Researcher: The target is a cupin domain-containing protein from an unclassified Mesorhizobium, with this sequence: MQIAAINGAAELCIFEQWVGPGTGAPTHAHAVEEVLTVIAGEAEMWIDDRRAVLTAGQSLIIPAHCKHGFRNVGSGTLHIHAVLASPIFEASFDGAAEPVKRWTP

The starting design is an 85-residue minibinder: GADEEVTLRYRSGGKTVEITVSAKELLDHPEKIADAVRKAAEAKGFKPKHIKLILDDIREGAKLAKKYGNWFLNQLSDKIFDFPP

Where does it sit?

Modeller: On strands and loops that present the target's aromatic F89, F93 and W103, polar Q17, positively charged R102 and N-terminal segment. All structures and binding effects here are computed predictions, with no experimental measurements behind them.

On the binder's third helix, D57 forms a salt bridge with target R102, while L53, L64 and Y68 provide nonpolar contacts. Its fourth helix contributes W71, F72, Q75 and L76, and the following loop meets the target's N-terminus.

Researcher: What does the first trial, L53→M/L64→R, do to the binder?

Modeller: Computed binding goes down sharply. The leucines originally rest against target I6 and against V100 and R102, respectively, and the mutant has no reliable placement. An arginine beside target R102 may be repelled, but the two mutations aren't separated.

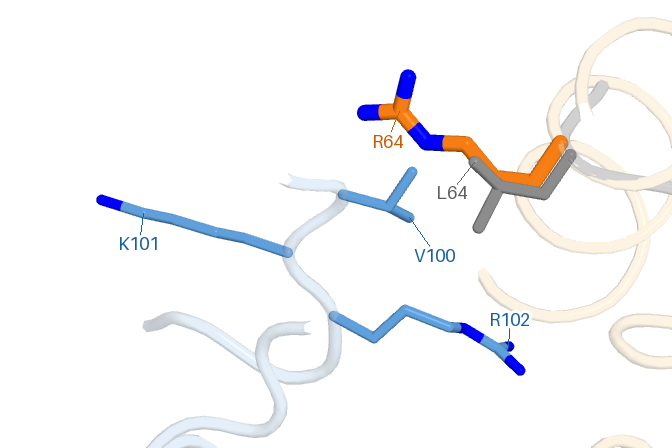
L64→R, with the old side chain gray, the new one orange, and target V100, K101 and R102 blue. In every panel, a dashed line is a polar contact in that particular model; the text counts only contacts that most of the models share.

Researcher: And Y68→T?

Modeller: It is predicted to be harmful. Tyrosine covers target F93 and V100, whereas with threonine the binding arrangement becomes uncertain. The short side chain probably cannot replace the ring on this hydrophobic patch.

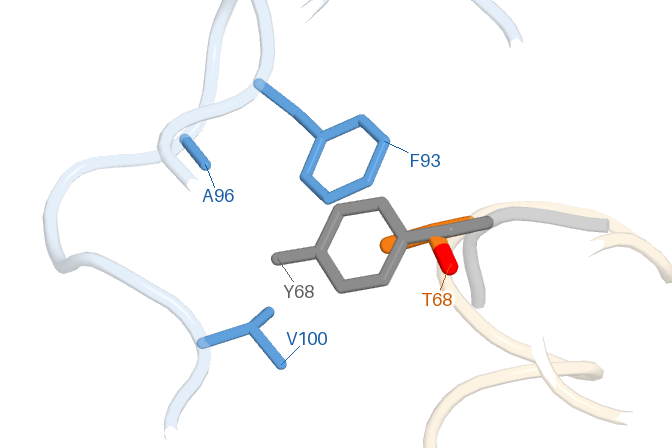
Y68→T beside target F93, A96 and V100.

Researcher: What about I80→Q, in the loop?

Modeller: It is predicted to be harmless, with no real gain. Isoleucine only grazes target N7, while glutamine makes a backbone hydrogen bond to it. Packing lost elsewhere, on target Q17 and W18, may offset that. The starting sequence remains the best design so far.

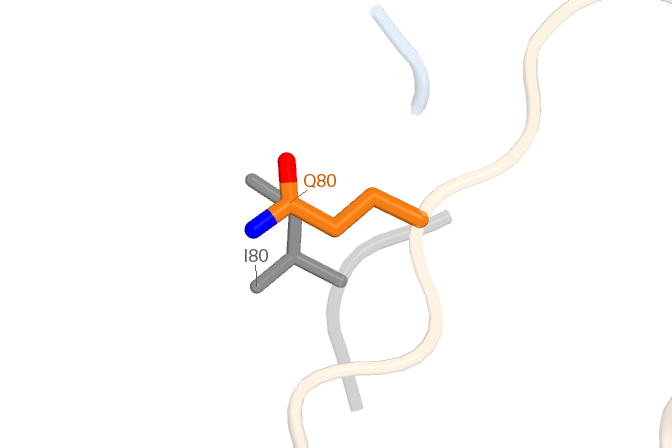
I80→Q, with no target residue near enough to draw.

Researcher: How does E5→L, in the first strand, fare?

Modeller: It ranks higher and is carried forward. Neither residue touches the target steadily, so no direct contact explains this. Packing does shift elsewhere, with binder Q75 reaching target F89 and binder D78 reaching target W18.

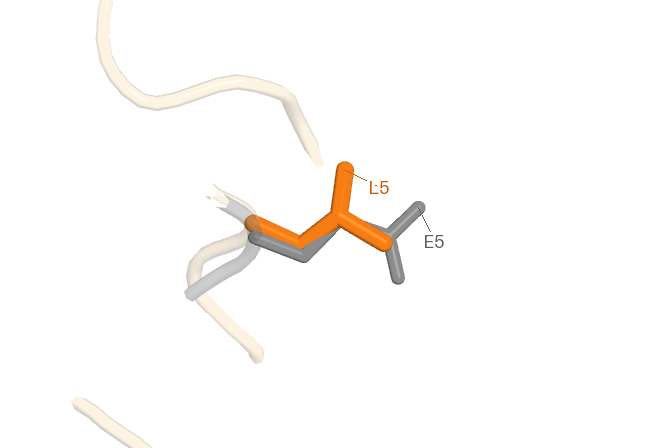
E5→L, with no target residue in range.

Researcher: What happens on adding F81→I?

Modeller: Computed binding goes up, and the mutation stays. Both loop residues lie against target Q2 and I6, but isoleucine trades the contact with target W103 for one with N7. A smaller, branched hydrophobe may fit better along the N-terminal segment.

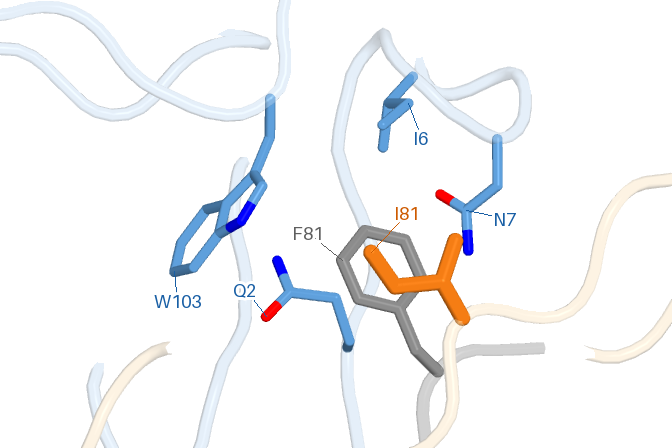
F81→I among target Q2, I6, N7 and W103.

Researcher: And G61→Q/Y68→V, both in the third helix?

Modeller: That is expected to be a much weaker binder. Glycine sits at the fringe of target R102 and tyrosine covers target F93 and V100, but the mutant cannot be placed confidently. Crowding from glutamine, loss of the ring, or both could be responsible.

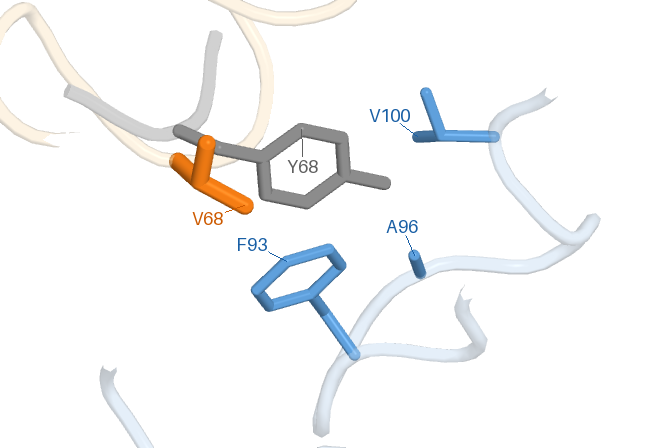
Y68→V near target F93, A96 and V100.

Researcher: What comes of Y68→D/K79→R?

Modeller: The pair ranks far lower. Aspartate keeps no stable contact where tyrosine covered the hydrophobic patch. Lysine lightly touched target residues including M1, Q2 and E16, while arginine brings its positive charge close to target R102. Lost packing and repulsion may both contribute.

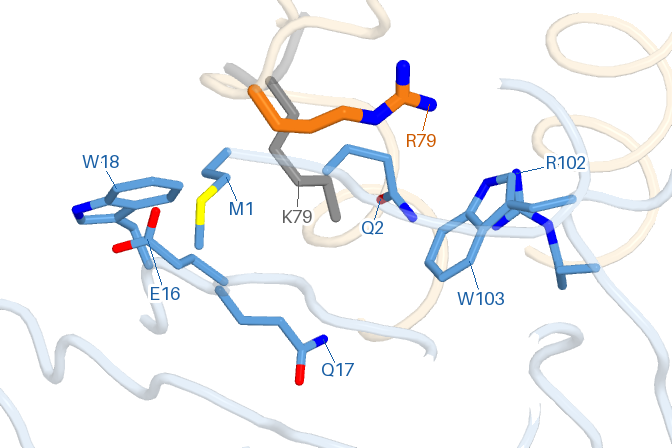
K79→R with target residues including M1, Q2, E16 and R102.

Researcher: How about E60→T/L76→W?

Modeller: It is predicted to diminish binding. Threonine, like glutamate, only skims target K101 and R102. Tryptophan presses on that arginine, which leucine hardly reached, and binder F72 gains a backbone hydrogen bond to it while binder D57 loses one. The bulk may disturb this network, though threonine could share the blame.

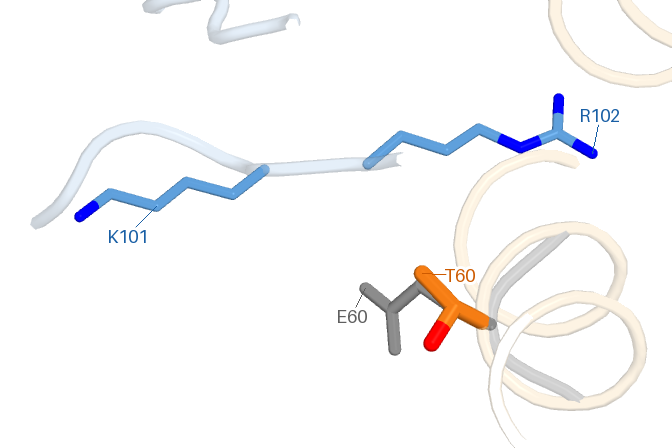
E60→T next to target K101 and R102.

Researcher: And D82→V, in the loop?

Modeller: Computed binding goes down steeply. Aspartate makes a backbone hydrogen bond to target N7, and valine holds no lasting contact. Valine may favor a loop shape that pulls the backbone away.

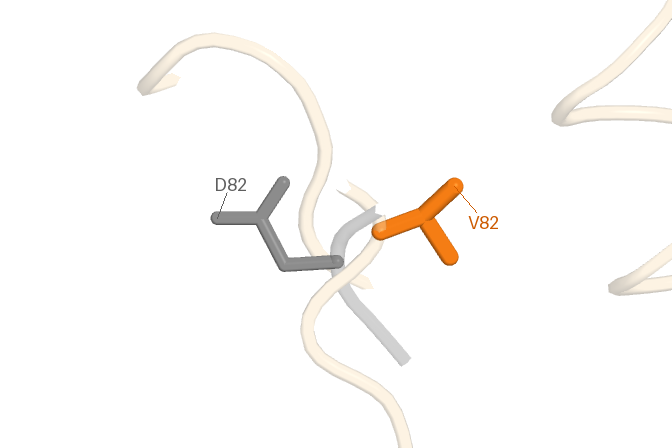
D82→V, with no target residue close enough to show.

Researcher: What does W71→Y/K79→S do?

Modeller: It is predicted to boost binding, giving a new best design so far. Tryptophan hydrogen-bonds to target Q17 and nestles among A25, P26, H28, F89 and F93. Tyrosine keeps much of that packing, adds target F70 and makes a backbone hydrogen bond to Q17. Serine replaces lysine's glancing contacts with a hydrogen bond to the backbone of target M1, and binder I80 now pairs backbones with target Q2. Either smaller residue might allow a closer fit.

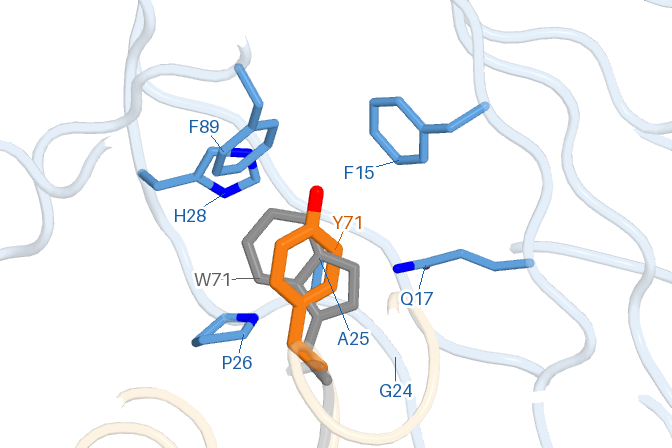
W71→Y amid target residues including Q17, A25, P26, H28 and F89.

Researcher: From there, E60→Q/D78→N?

Modeller: This ranks higher, and both are kept. Where glutamate brushed target K101, glutamine hydrogen-bonds to its backbone, and also bonds to and lies against target R102. An amide can both donate and accept hydrogen bonds, which may suit this spot. Asparagine rests on target W18 just as aspartate did, but its share of the gain is unresolved.

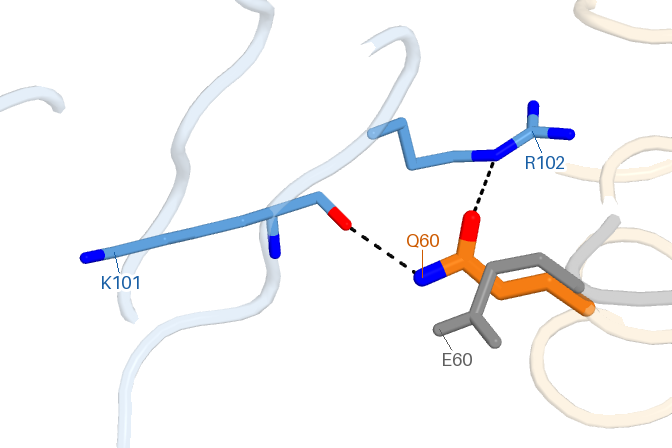
E60→Q alongside target K101 and R102.

Researcher: What about Y68→Q?

Modeller: The result is expected to be a weaker binder. Tyrosine's packing on target F93 and V100 gives way to faint contact with F93 and A96. As with threonine, this suggests the patch needs a broad ring.

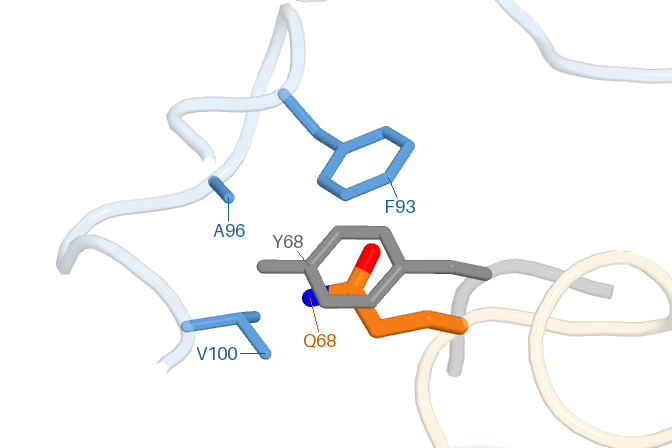
Y68→Q facing target F93, A96 and V100.

Researcher: And L53→Y/Q75→E?

Modeller: Together they are predicted to be harmful. Tyrosine keeps leucine's contact with target I6 and adds a hydrogen bond to the backbone of target T104. Glutamate turns glutamine's hydrogen bond with target R102 into a salt bridge, but leaves target F89. Meanwhile, binder D57 and Y71 lose hydrogen bonds to target W103 and Q17, respectively. The new interactions may cost more than they return.

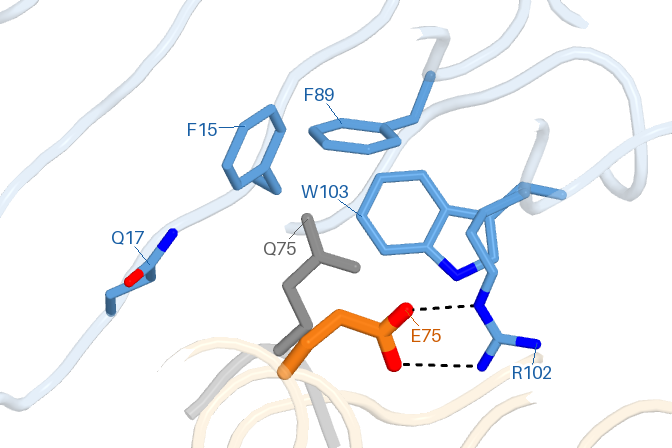
Q75→E with target F15, Q17, F89, R102 and W103.

Researcher: How does Q60→L/D82→R compare?

Modeller: It ranks lower. Leucine still leans on target R102 but cannot make glutamine's hydrogen bonds. Arginine preserves aspartate's backbone bond to target N7. The missing amide is a plausible cause, although the charge reversal may matter too.

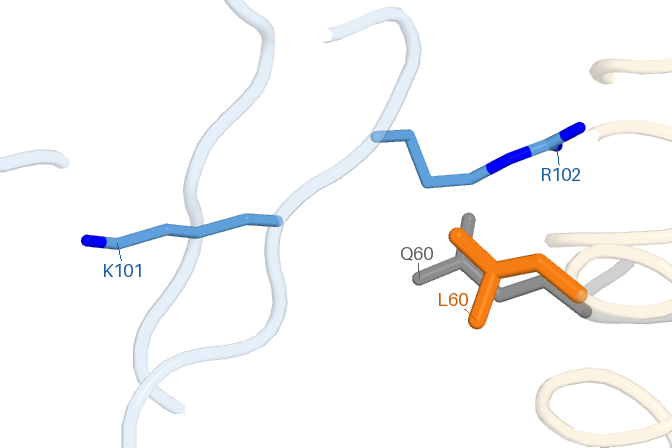
Q60→L beside target K101 and R102.

Researcher: What does F72→Y do in the fourth helix?

Modeller: Computed binding goes down. Phenylalanine touches target F89, F93, V100 and R102, and tyrosine loses F89. The neighboring binder rings, Y68 and Y71, also shed contacts, so the added hydroxyl seems to unsettle a snug, largely nonpolar cluster.

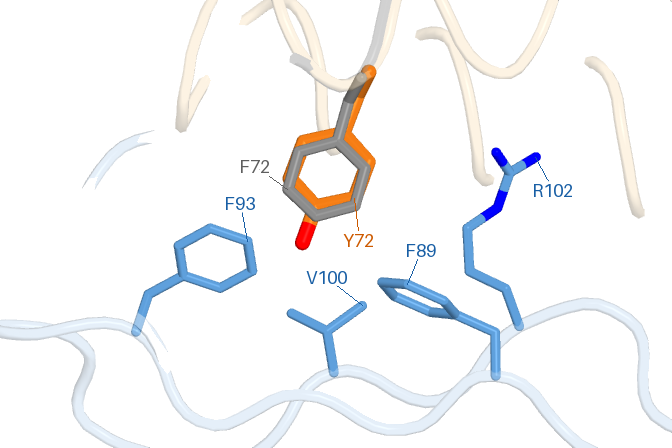
F72→Y among target F89, F93, V100 and R102.

Researcher: And L76→F?

Modeller: This mutation is predicted to diminish binding. Phenylalanine lies against target R102, which leucine scarcely touched. Binder F72 gains a backbone hydrogen bond to that arginine, but binder D57 and Q60 each lose a bond to it. This echoes the tryptophan variant and suggests that a ring here displaces more useful partners.

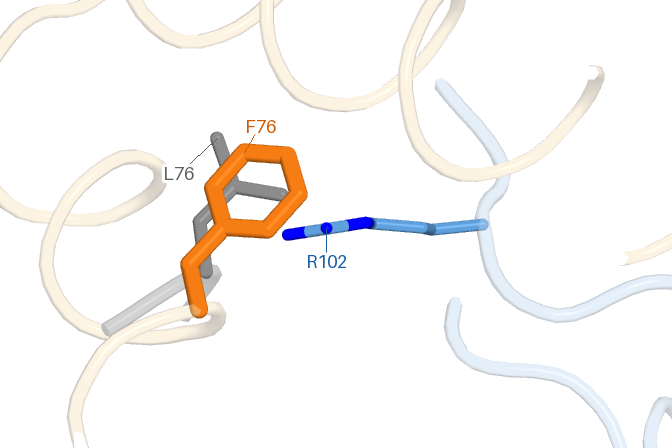
L76→F next to target R102.

Researcher: What about F72→Y/I80→K?

Modeller: The combination ranks lower. Tyrosine gives up phenylalanine's contacts with target F89 and R102. Lysine loses isoleucine's backbone pairing with target Q2, merely brushing M1 and Q2. Since F72→Y is already unfavorable alone, lysine's own effect is unclear.

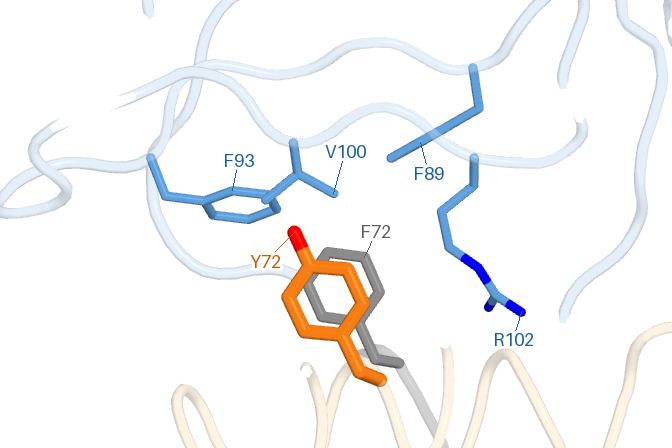
F72→Y with target F89, F93, V100 and R102.

Researcher: And Y71→W, restoring the original residue?

Modeller: That is expected to give a weaker binder. Tryptophan still hydrogen-bonds to target Q17 and picks up H28 and F93, but lacks tyrosine's packing on target Q17 and F70. Binder D57 and Q60 also lose hydrogen bonds to target R102. This isolates a preference for tyrosine in the present design, perhaps because the larger ring shifts how the helices sit.

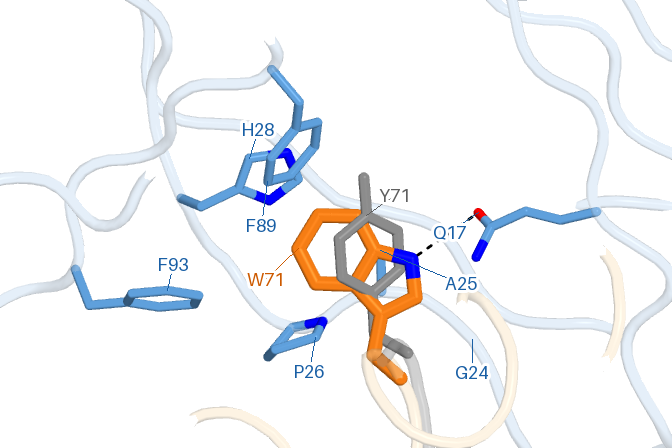
Y71→W amid target residues including Q17, P26, H28, F89 and F93.

Researcher: Which design is best overall?

Modeller: The one carrying E5→L/E60→Q/W71→Y/D78→N/K79→S/F81→I. It ranks far higher than the start, and its interface is predicted with confidence. Its sequence is: GADELVTLRYRSGGKTVEITVSAKELLDHPEKIADAVRKAAEAKGFKPKHIKLILDDIRQGAKLAKKYGNYFLNQLSNSIIDFPP

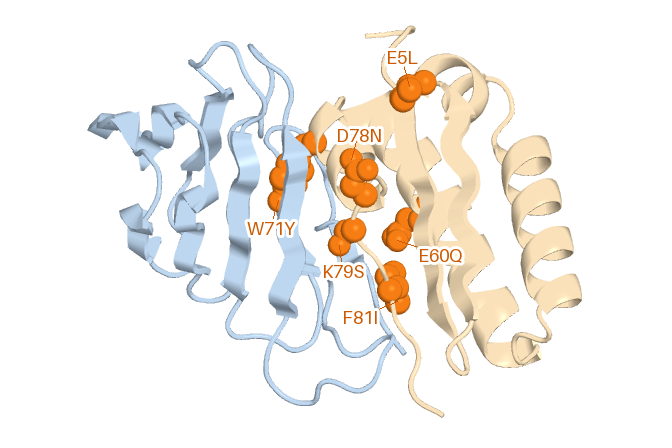
The final complex, with the target pale blue, the binder pale orange and the changed side chains as orange spheres.

Researcher: So what does this target want from a binder?

Modeller: The predictions favor an aromatic cluster, binder Y68, Y71 and F72, spread over target F70, F89, F93 and V100, with binder L64 alongside. The particular ring matters: tyrosine is preferred to tryptophan at 71, and phenylalanine to tyrosine at 72.

Around target R102, they favor an acid at binder position 57 and neutral amides at 60 and 75. Along the target's N-terminus, they favor aliphatic side chains at binder 53 and 81, a small polar residue at 79, and a loop that keeps the backbone hydrogen bonds of I80 and D82. The evidence for 53, 60, 64, 75 and 79 comes from paired mutations, and that for 57 from contacts alone.

They argue against removing the ring at binder 68, adding one at 76, or placing valine at 82, and probably against positive charge near target R102. An added contact is a poor trade in these predictions when it disrupts the hydrogen bonds around that arginine.